# Minibinder designs against Wohlfahrtiimonas 8-oxo-dGTP diphosphatase

Target, 8-oxo-dGTP diphosphatase from Wohlfahrtiimonas: MEEKQKLRVVMAVIWNEAMDEILICQRPDNKNFGGLWEFPGGKVEMNETDIEALDRELDEEIGILVNDFVHRVDFTHDYDDKVIEFVVYDVYSFEGEPYGRENQVIRWTNVSELSAIEFPPADYILIDEIKHGVMPE

Starting binder: MSKLQKKLKEIFKNSDHAIEAGFNVAGERYEIIFDKEGNIKVENLDKEFSEEAEEIKKLLLFLLNKLEEKGILTRNTVRAVIVAVFLFFKALKR

Here is the predicted structure of the unmutated complex.
């Protein structure tokens, strides 16, 4: 039996000190995903824990070292060729000043404004959870 | 199994993994793990034994039991208690 590829991806909800803004990134320009915003994160590699992947991805992408975090929620998204298992962490404190180390644009955005920002379909699941505090399951 | 443990197990039964949290307090790293069986572990990652980790666990258990008694223990209130406890210990230790 042939099964869809399963990937595990960490995502970070990174809070400012006032706890009213979240850090988001805009993908580098390309035809299919240019201009879309995303939460920082990335694929968990074969010999990493979720937390090791979180630490690595946030350092690589935006140059921060995570200090305080709490697991927030898990969810899956089914694509044509794969299923992605998302593991989401709230990050409450970190060392360093965030900047786009991979030429992405970064932005602090108010939680109330998330609905007006263009995200990939899977990310709206998280946005709904942030706004309503409960995953639809 | 305690009432708290039963409730935590119920809360996490549809989750793929345990709740994990990490906090730095006064230069030391702490990790909390809630497993799918409703058990709670608090560890100092830099020490084999930590009195502070035991005190953190005691306060977590106290507060979580109070929420369970009031019927308001949920995944979200568990997360809120974790954050509140660590902010409290950060303030104590600076």

All structures and binding outcomes described here were predicted by computation, not measured.

## Design 1

It was H to N at position 17 and F to K at position 23 that were assessed first: predicted binding worsened sharply. In the parent sequence, loop residue H17 hydrogen-bonded to target R8 and D74 and rested against H71 and V87, while F23, in the first strand, lay against target D68. The variant could not be placed reliably, so its contacts were unknown.

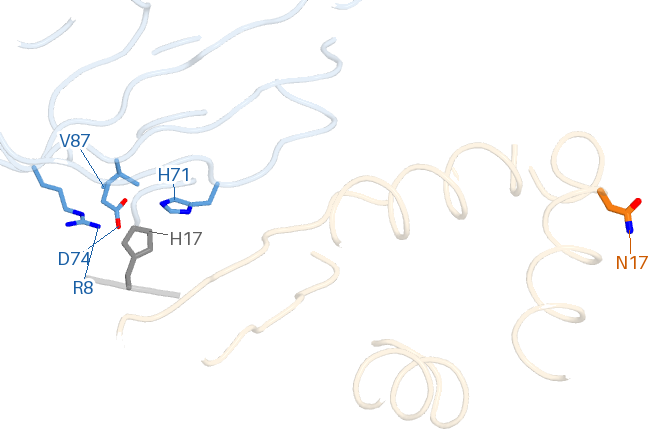
H to N at position 17, overlaid on the parent pose near target R8, H71, D74 and V87, with the old side chain gray, the new one orange and target residues blue. These views use one predicted model apiece and draw its polar contacts as dashes; only those that persist from model to model count as bonds in the text.

## Design 2

For E to R at position 20 with F to Y at position 23, the binding outlook was likely very negative. Binder R20 kept the backbone hydrogen bond to target H71 but lost the glutamate's contacts with I51 and Y89. Binder Y23 touched target D68 and V70, while hydrogen bonds to target N67 and H71 disappeared elsewhere.

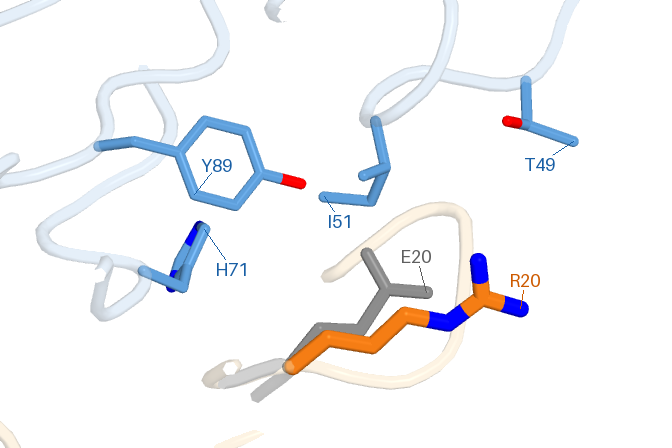
E to R at position 20, with target I51, H71 and Y89.

## Design 3

Introducing F to Y at position 23 and I to E at position 82 gave a steep decline in predicted binding, with no dependable pose. I82, in the binder's third helix, had covered target V70. A charged group probably suited that nonpolar surface poorly, although the tyrosine could also have been responsible.

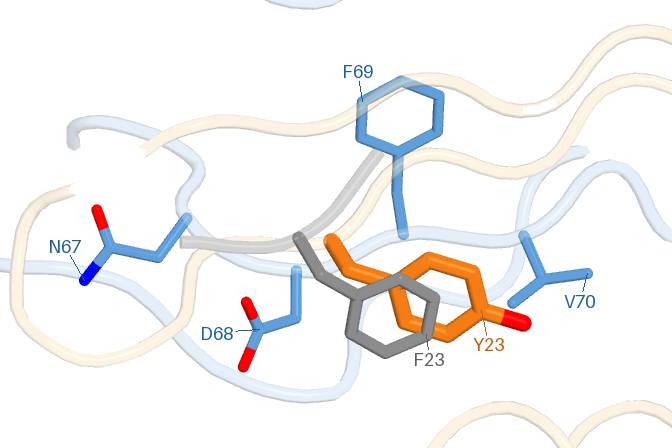
F to Y at position 23, overlaid on the parent pose near target D68 and V70.

## Design 4

With N to P at position 24, R to Q at position 79 and V to T at position 83, the binder was predicted to be a much looser partner. No reliable complex emerged. Binder N24 had hydrogen-bonded to target N67 and D68, R79 had lain across target V70 and R72, and V83 had met target Y92. Proline lacks a backbone NH and may have disrupted the binder's strand.

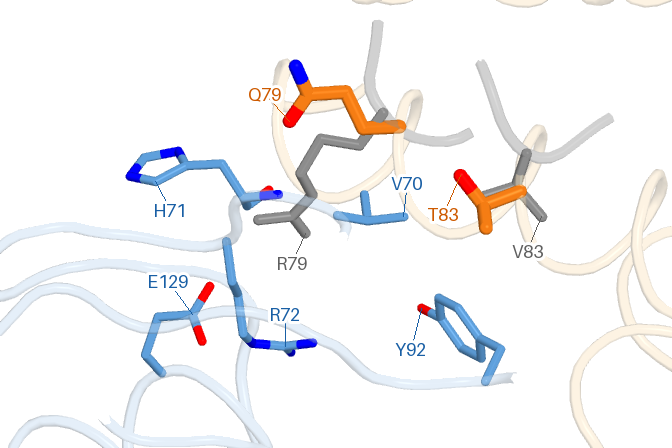
R to Q at position 79 and V to T at position 83, with target V70, R72 and Y92.

## Design 5

G to E at position 22 and K to R at position 90 weakened predicted binding. Binder E22 retained the backbone bond to target F69 and reached I51. In the third helix, R90 gave up the lysine's salt bridge to target D68 for one to E95 and a contact with N67. Binder H17 also lost its bond to target R8, and the new contacts apparently did not compensate.

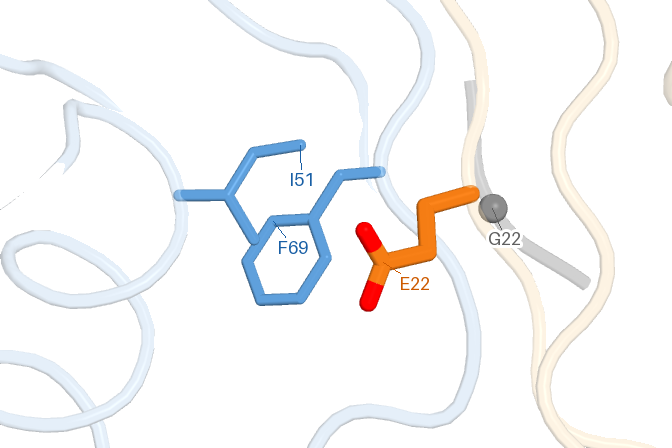
G to E at position 22, with target I51 and F69.

## Design 6

The modelled outcome of H to K at position 17, R to W at position 75 and R to V at position 79 was a less stable complex. Binder K17 formed a salt bridge with target D50 but put positive charge near R8, a possible repulsion. In the third helix, W75 traded a hydrogen bond to target H71 for packing against H71 and M135, and the shorter V79 kept target V70 but lost R72.

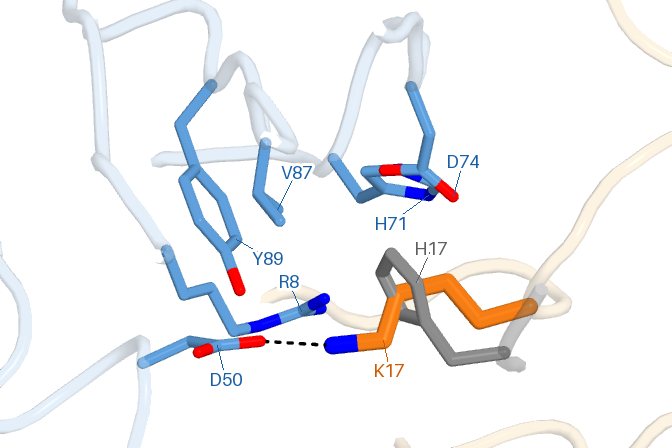
H to K at position 17, with target R8, D50, H71 and D74.

## Design 7

Here the changes were D to N at position 16 and I to Y at position 19, and predicted binding worsened. Binder N16 removed a negative charge near target E85. Strand residue Y19 met target V70 and hydrogen-bonded to the backbone of H71, which isoleucine had only grazed. Both looked helpful, leaving the decline unexplained except perhaps by binder R75 losing its bond to target H71.

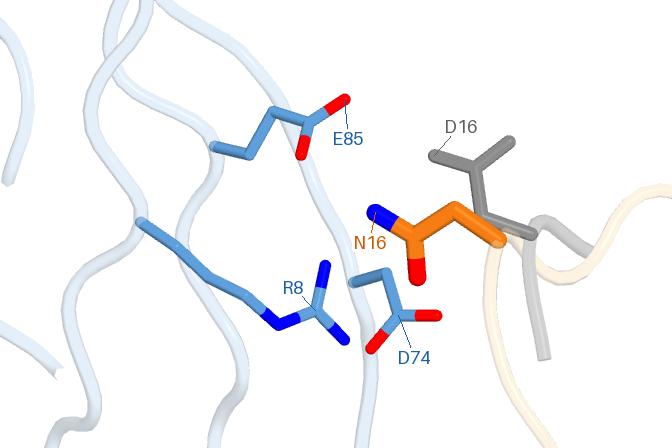
D to N at position 16, with target R8, D74 and E85.

## Design 8

H to S at position 17 with F to Y at position 23 had a strongly negative predicted binding outlook. Binder S17 still hydrogen-bonded to target D74 but no longer reached R8, H71 or V87, plausibly because it was too small. Binder Y23 lay against target D68 as phenylalanine had, with no evident use for its hydroxyl.

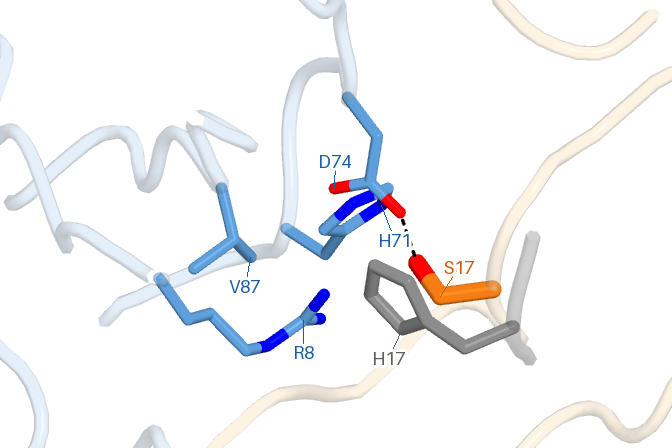
H to S at position 17, with target R8, H71, D74 and V87.

## Design 9

Introducing S to Y at position 15 and V to L at position 25 brought an improvement in predicted binding. Neither loop residue Y15 nor strand residue L25 touched the target consistently. Elsewhere, binder N24 gained a backbone bond to target N67 and binder F86 settled onto target V70, so the benefit may have been indirect. Both changes were carried into the new parent sequence.

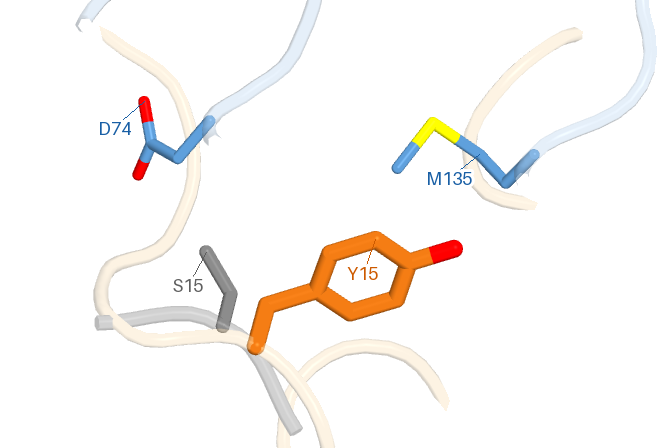
S to Y at position 15, with target D74 and M135.

## Design 10

Given H to Y at position 17 and R to D at position 29, the binder was expected to be an essentially unchanged partner. Binder Y17 lay against target R8 and D74 and hydrogen-bonded to R8, suggesting that another polar ring could serve here. In the second strand, D29 lost the arginine's salt bridge to target D55. A gain and a loss may have cancelled, and neither change was kept.

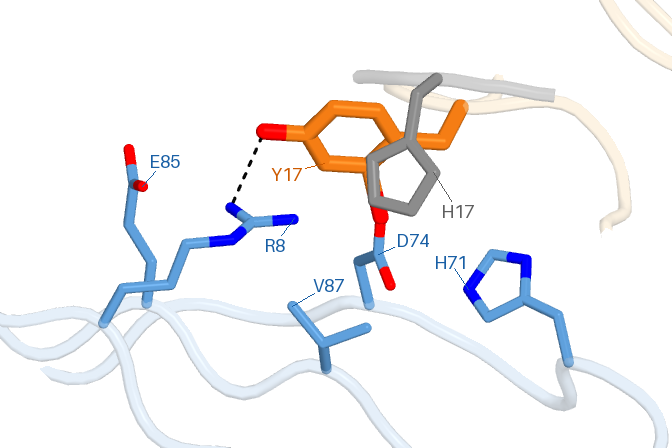
H to Y at position 17, with target R8, H71, D74 and V87.

## Design 11

F to Y at position 23 and N to Q at position 24 greatly weakened predicted binding. Binder Y23 stayed against target D68, but the longer Q24 only brushed N67 and lost the asparagine's backbone bonds to N67 and D68. The binder shifted, shedding hydrogen bonds to target H71 and Y89, consistent with a loosened strand pairing.

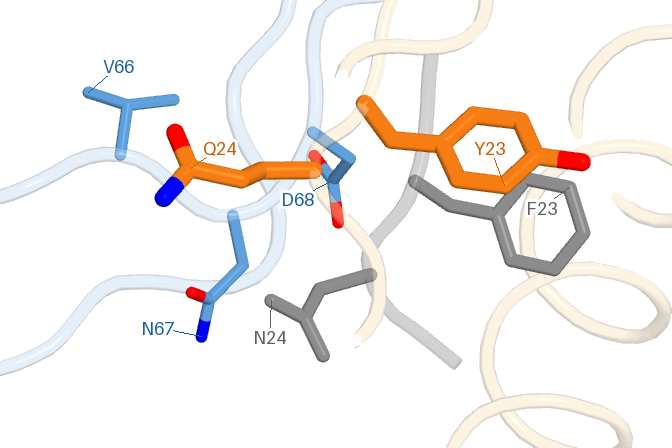
N to Q at position 24 and F to Y at position 23, with target V66, N67 and D68.

## Design 12

The computed outcome of D to N at position 16 and G to A at position 22 was a severely destabilized complex, with no trustworthy pose. Binder G22 had paired its backbone with target F69. Design 5 showed that a side chain could fit there, so simple crowding was an incomplete explanation, and the loop change could not be ruled out.

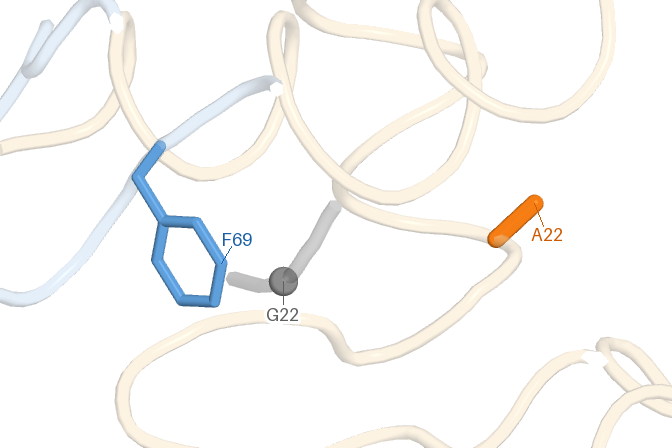
G to A at position 22, overlaid on the parent pose near target F69.

## Design 13

It was E to I at position 20 and V to E at position 83 that came next: predicted binding fell sharply, and the binder could not be positioned with confidence. Isoleucine could not supply the hydrogen bond from binder E20 to target Y89. Glutamate put a charge where binder V83 had met the ring of target Y92. Either might have been costly.

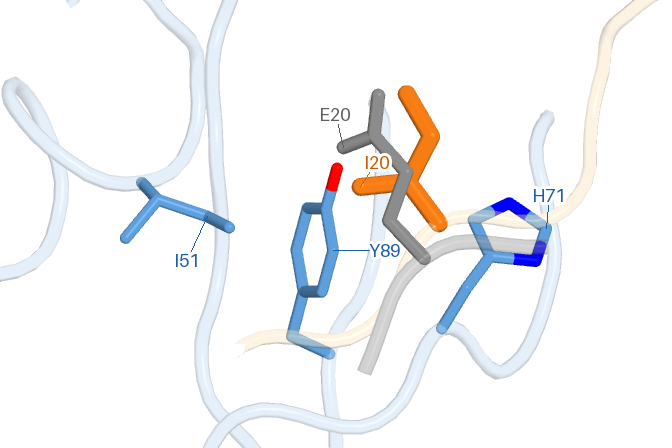
E to I at position 20, with target I51, H71 and Y89.

## Design 14

For H to D at position 17, I to M at position 19 and R to Y at position 75, the binding outlook was likely negative. Binder D17 gained a salt bridge with target R8 but sat near the acidic D50 and D74, which probably repelled it. Binder M19 hardly reached the target, while Y75 preserved the arginine's hydrogen bonds to target H71 and R72.

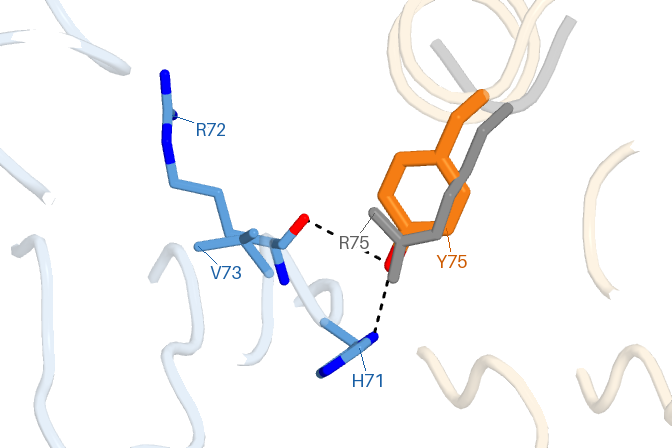
R to Y at position 75, with target H71, R72 and V73.

## Design 15

Introducing E to Q at position 20 and E to L at position 31 gave better predicted binding. Binder Q20 kept the contact with target I51 and the backbone bond to H71, and shed the negative charge near D50, although the bond to Y89 went too. In the second strand, L31 packed against target F69, which glutamate had scarcely touched. Binder Y15 now lay on target H71 and D74. Removing two acids beside a partly nonpolar patch plausibly helped, and both changes joined the parent sequence.

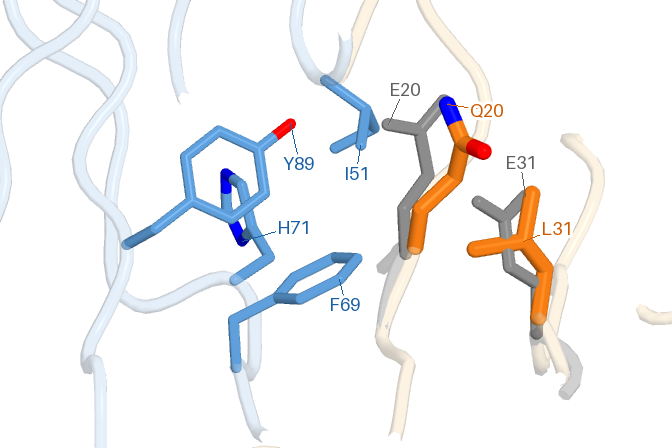
E to Q at position 20 and E to L at position 31, with target I51, F69, H71 and Y89.

## Design 16

With D to K at position 16 and A to Q at position 80, the target was predicted to find the binder a looser partner. Binder K16 replaced a like-charge pairing with a salt bridge to target E85, and helix residue Q80 made no lasting target contact. However, binder Y15 left target H71 and D74, and I19 left H71. That lost packing may have outweighed the charge gain.

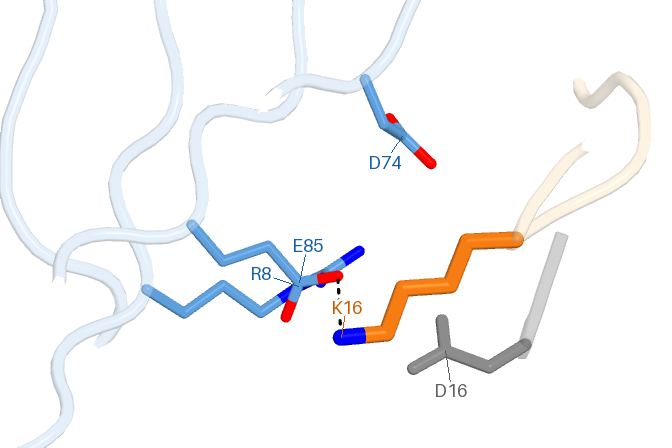
D to K at position 16, with target R8, D74 and E85.

## Design 17

A to I at position 21 and K to I at position 90 substantially weakened predicted binding. Binder I21 still touched target V70, but I90 could not form the lysine's salt bridge to target D68. The pose moved, and binder Y15 came away from target H71 and D74. Added bulk in the paired strand, the missing salt bridge, or both could have caused this.

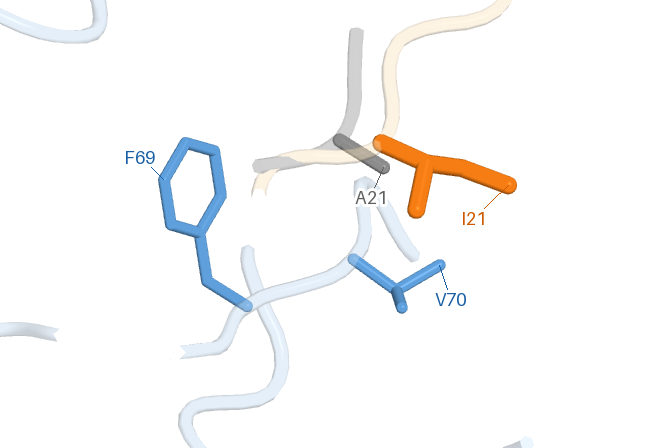
A to I at position 21, with target F69 and V70.

## Design 18

The predicted outcome of D to K at position 16, F to L at position 23 and A to Q at position 80 was a far less stable complex, with no credible pose. Only the leucine distinguished this from design 16, so the further decline pointed to position 23. The phenyl ring beside target D68 may have supported the binder's strand in a way leucine could not.

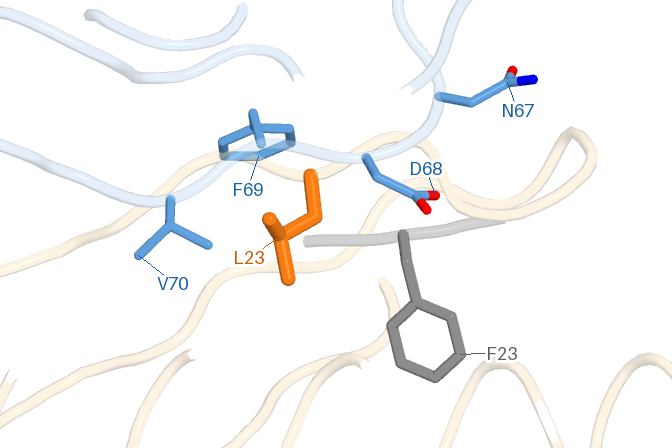
F to L at position 23, overlaid on the parent pose near target N67, D68, F69 and V70.

## Design 19

The changes here were A to G at position 18, I to F at position 19 and A to S at position 21, and predicted binding improved. Loop residue G18 only grazed target H71, while binder F19 extended the isoleucine's packing from target H71 to R72. Binder S21 kept the contact with target V70 and added a hydrogen bond to the backbone of H71. Binder Y15 gained a bond to the backbone of target D74 as H17 lost its bond to that residue. A closer fit along the strand probably helped, and all three changes were kept.

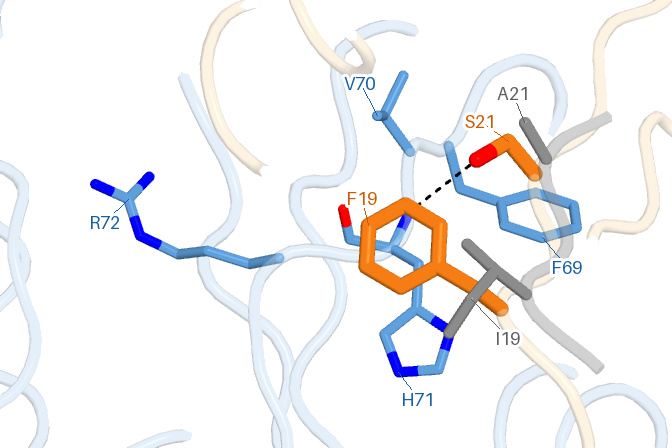
A to S at position 21 and I to F at position 19, with target V70, H71 and R72.

## What the predictions favored

Design 19, which included the changes from designs 9 and 15, was the best overall, with a confidently modelled interface and far better predicted binding than the starting binder.

Final sequence: MSKLQKKLKEIFKNYDHGFQSGFNLAGERYLIIFDKEGNIKVENLDKEFSEEAEEIKKLLLFLLNKLEEKGILTRNTVRAVIVAVFLFFKALKR

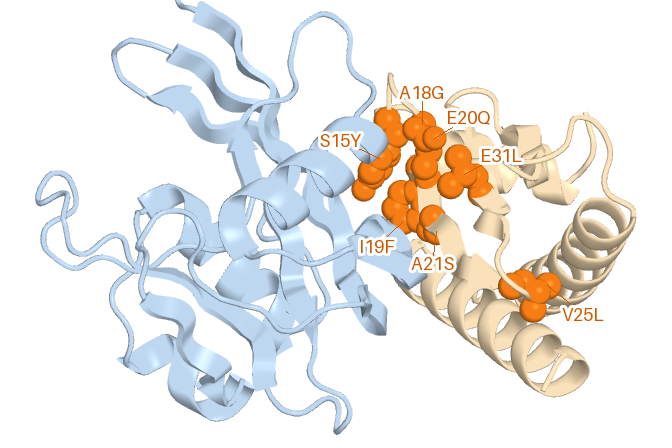
The final complex, with the target pale blue, the binder pale orange and side chains that differ from the start as orange spheres.

The predictions favored a binder strand running along target N67 to H71, with G22 and N24 supplying backbone hydrogen bonds. Along it, they preferred neutral Q20 near target D50 and I51, small polar S21 beside target V70, and phenylalanine at 23. Rings at binder positions 15, 17 and 19 covered target R8, H71, R72 and D74.

Nonpolar binder residues flanked this strand, with L31 on target I51 and both I82 and F86 on target V70. Basic binder residues met the surrounding acids: R29 paired with target D55, R75 with E129, R79 with D90 and K90 with D68.

The predictions argued against replacing binder G22, F23, N24 or K90, against small or charged residues at 17, and against acids at 82 or 83. New salt bridges did not rescue designs that lost other contacts. Because changes came in groups and only leucine at 23 was isolated, most single-position preferences remained inferences.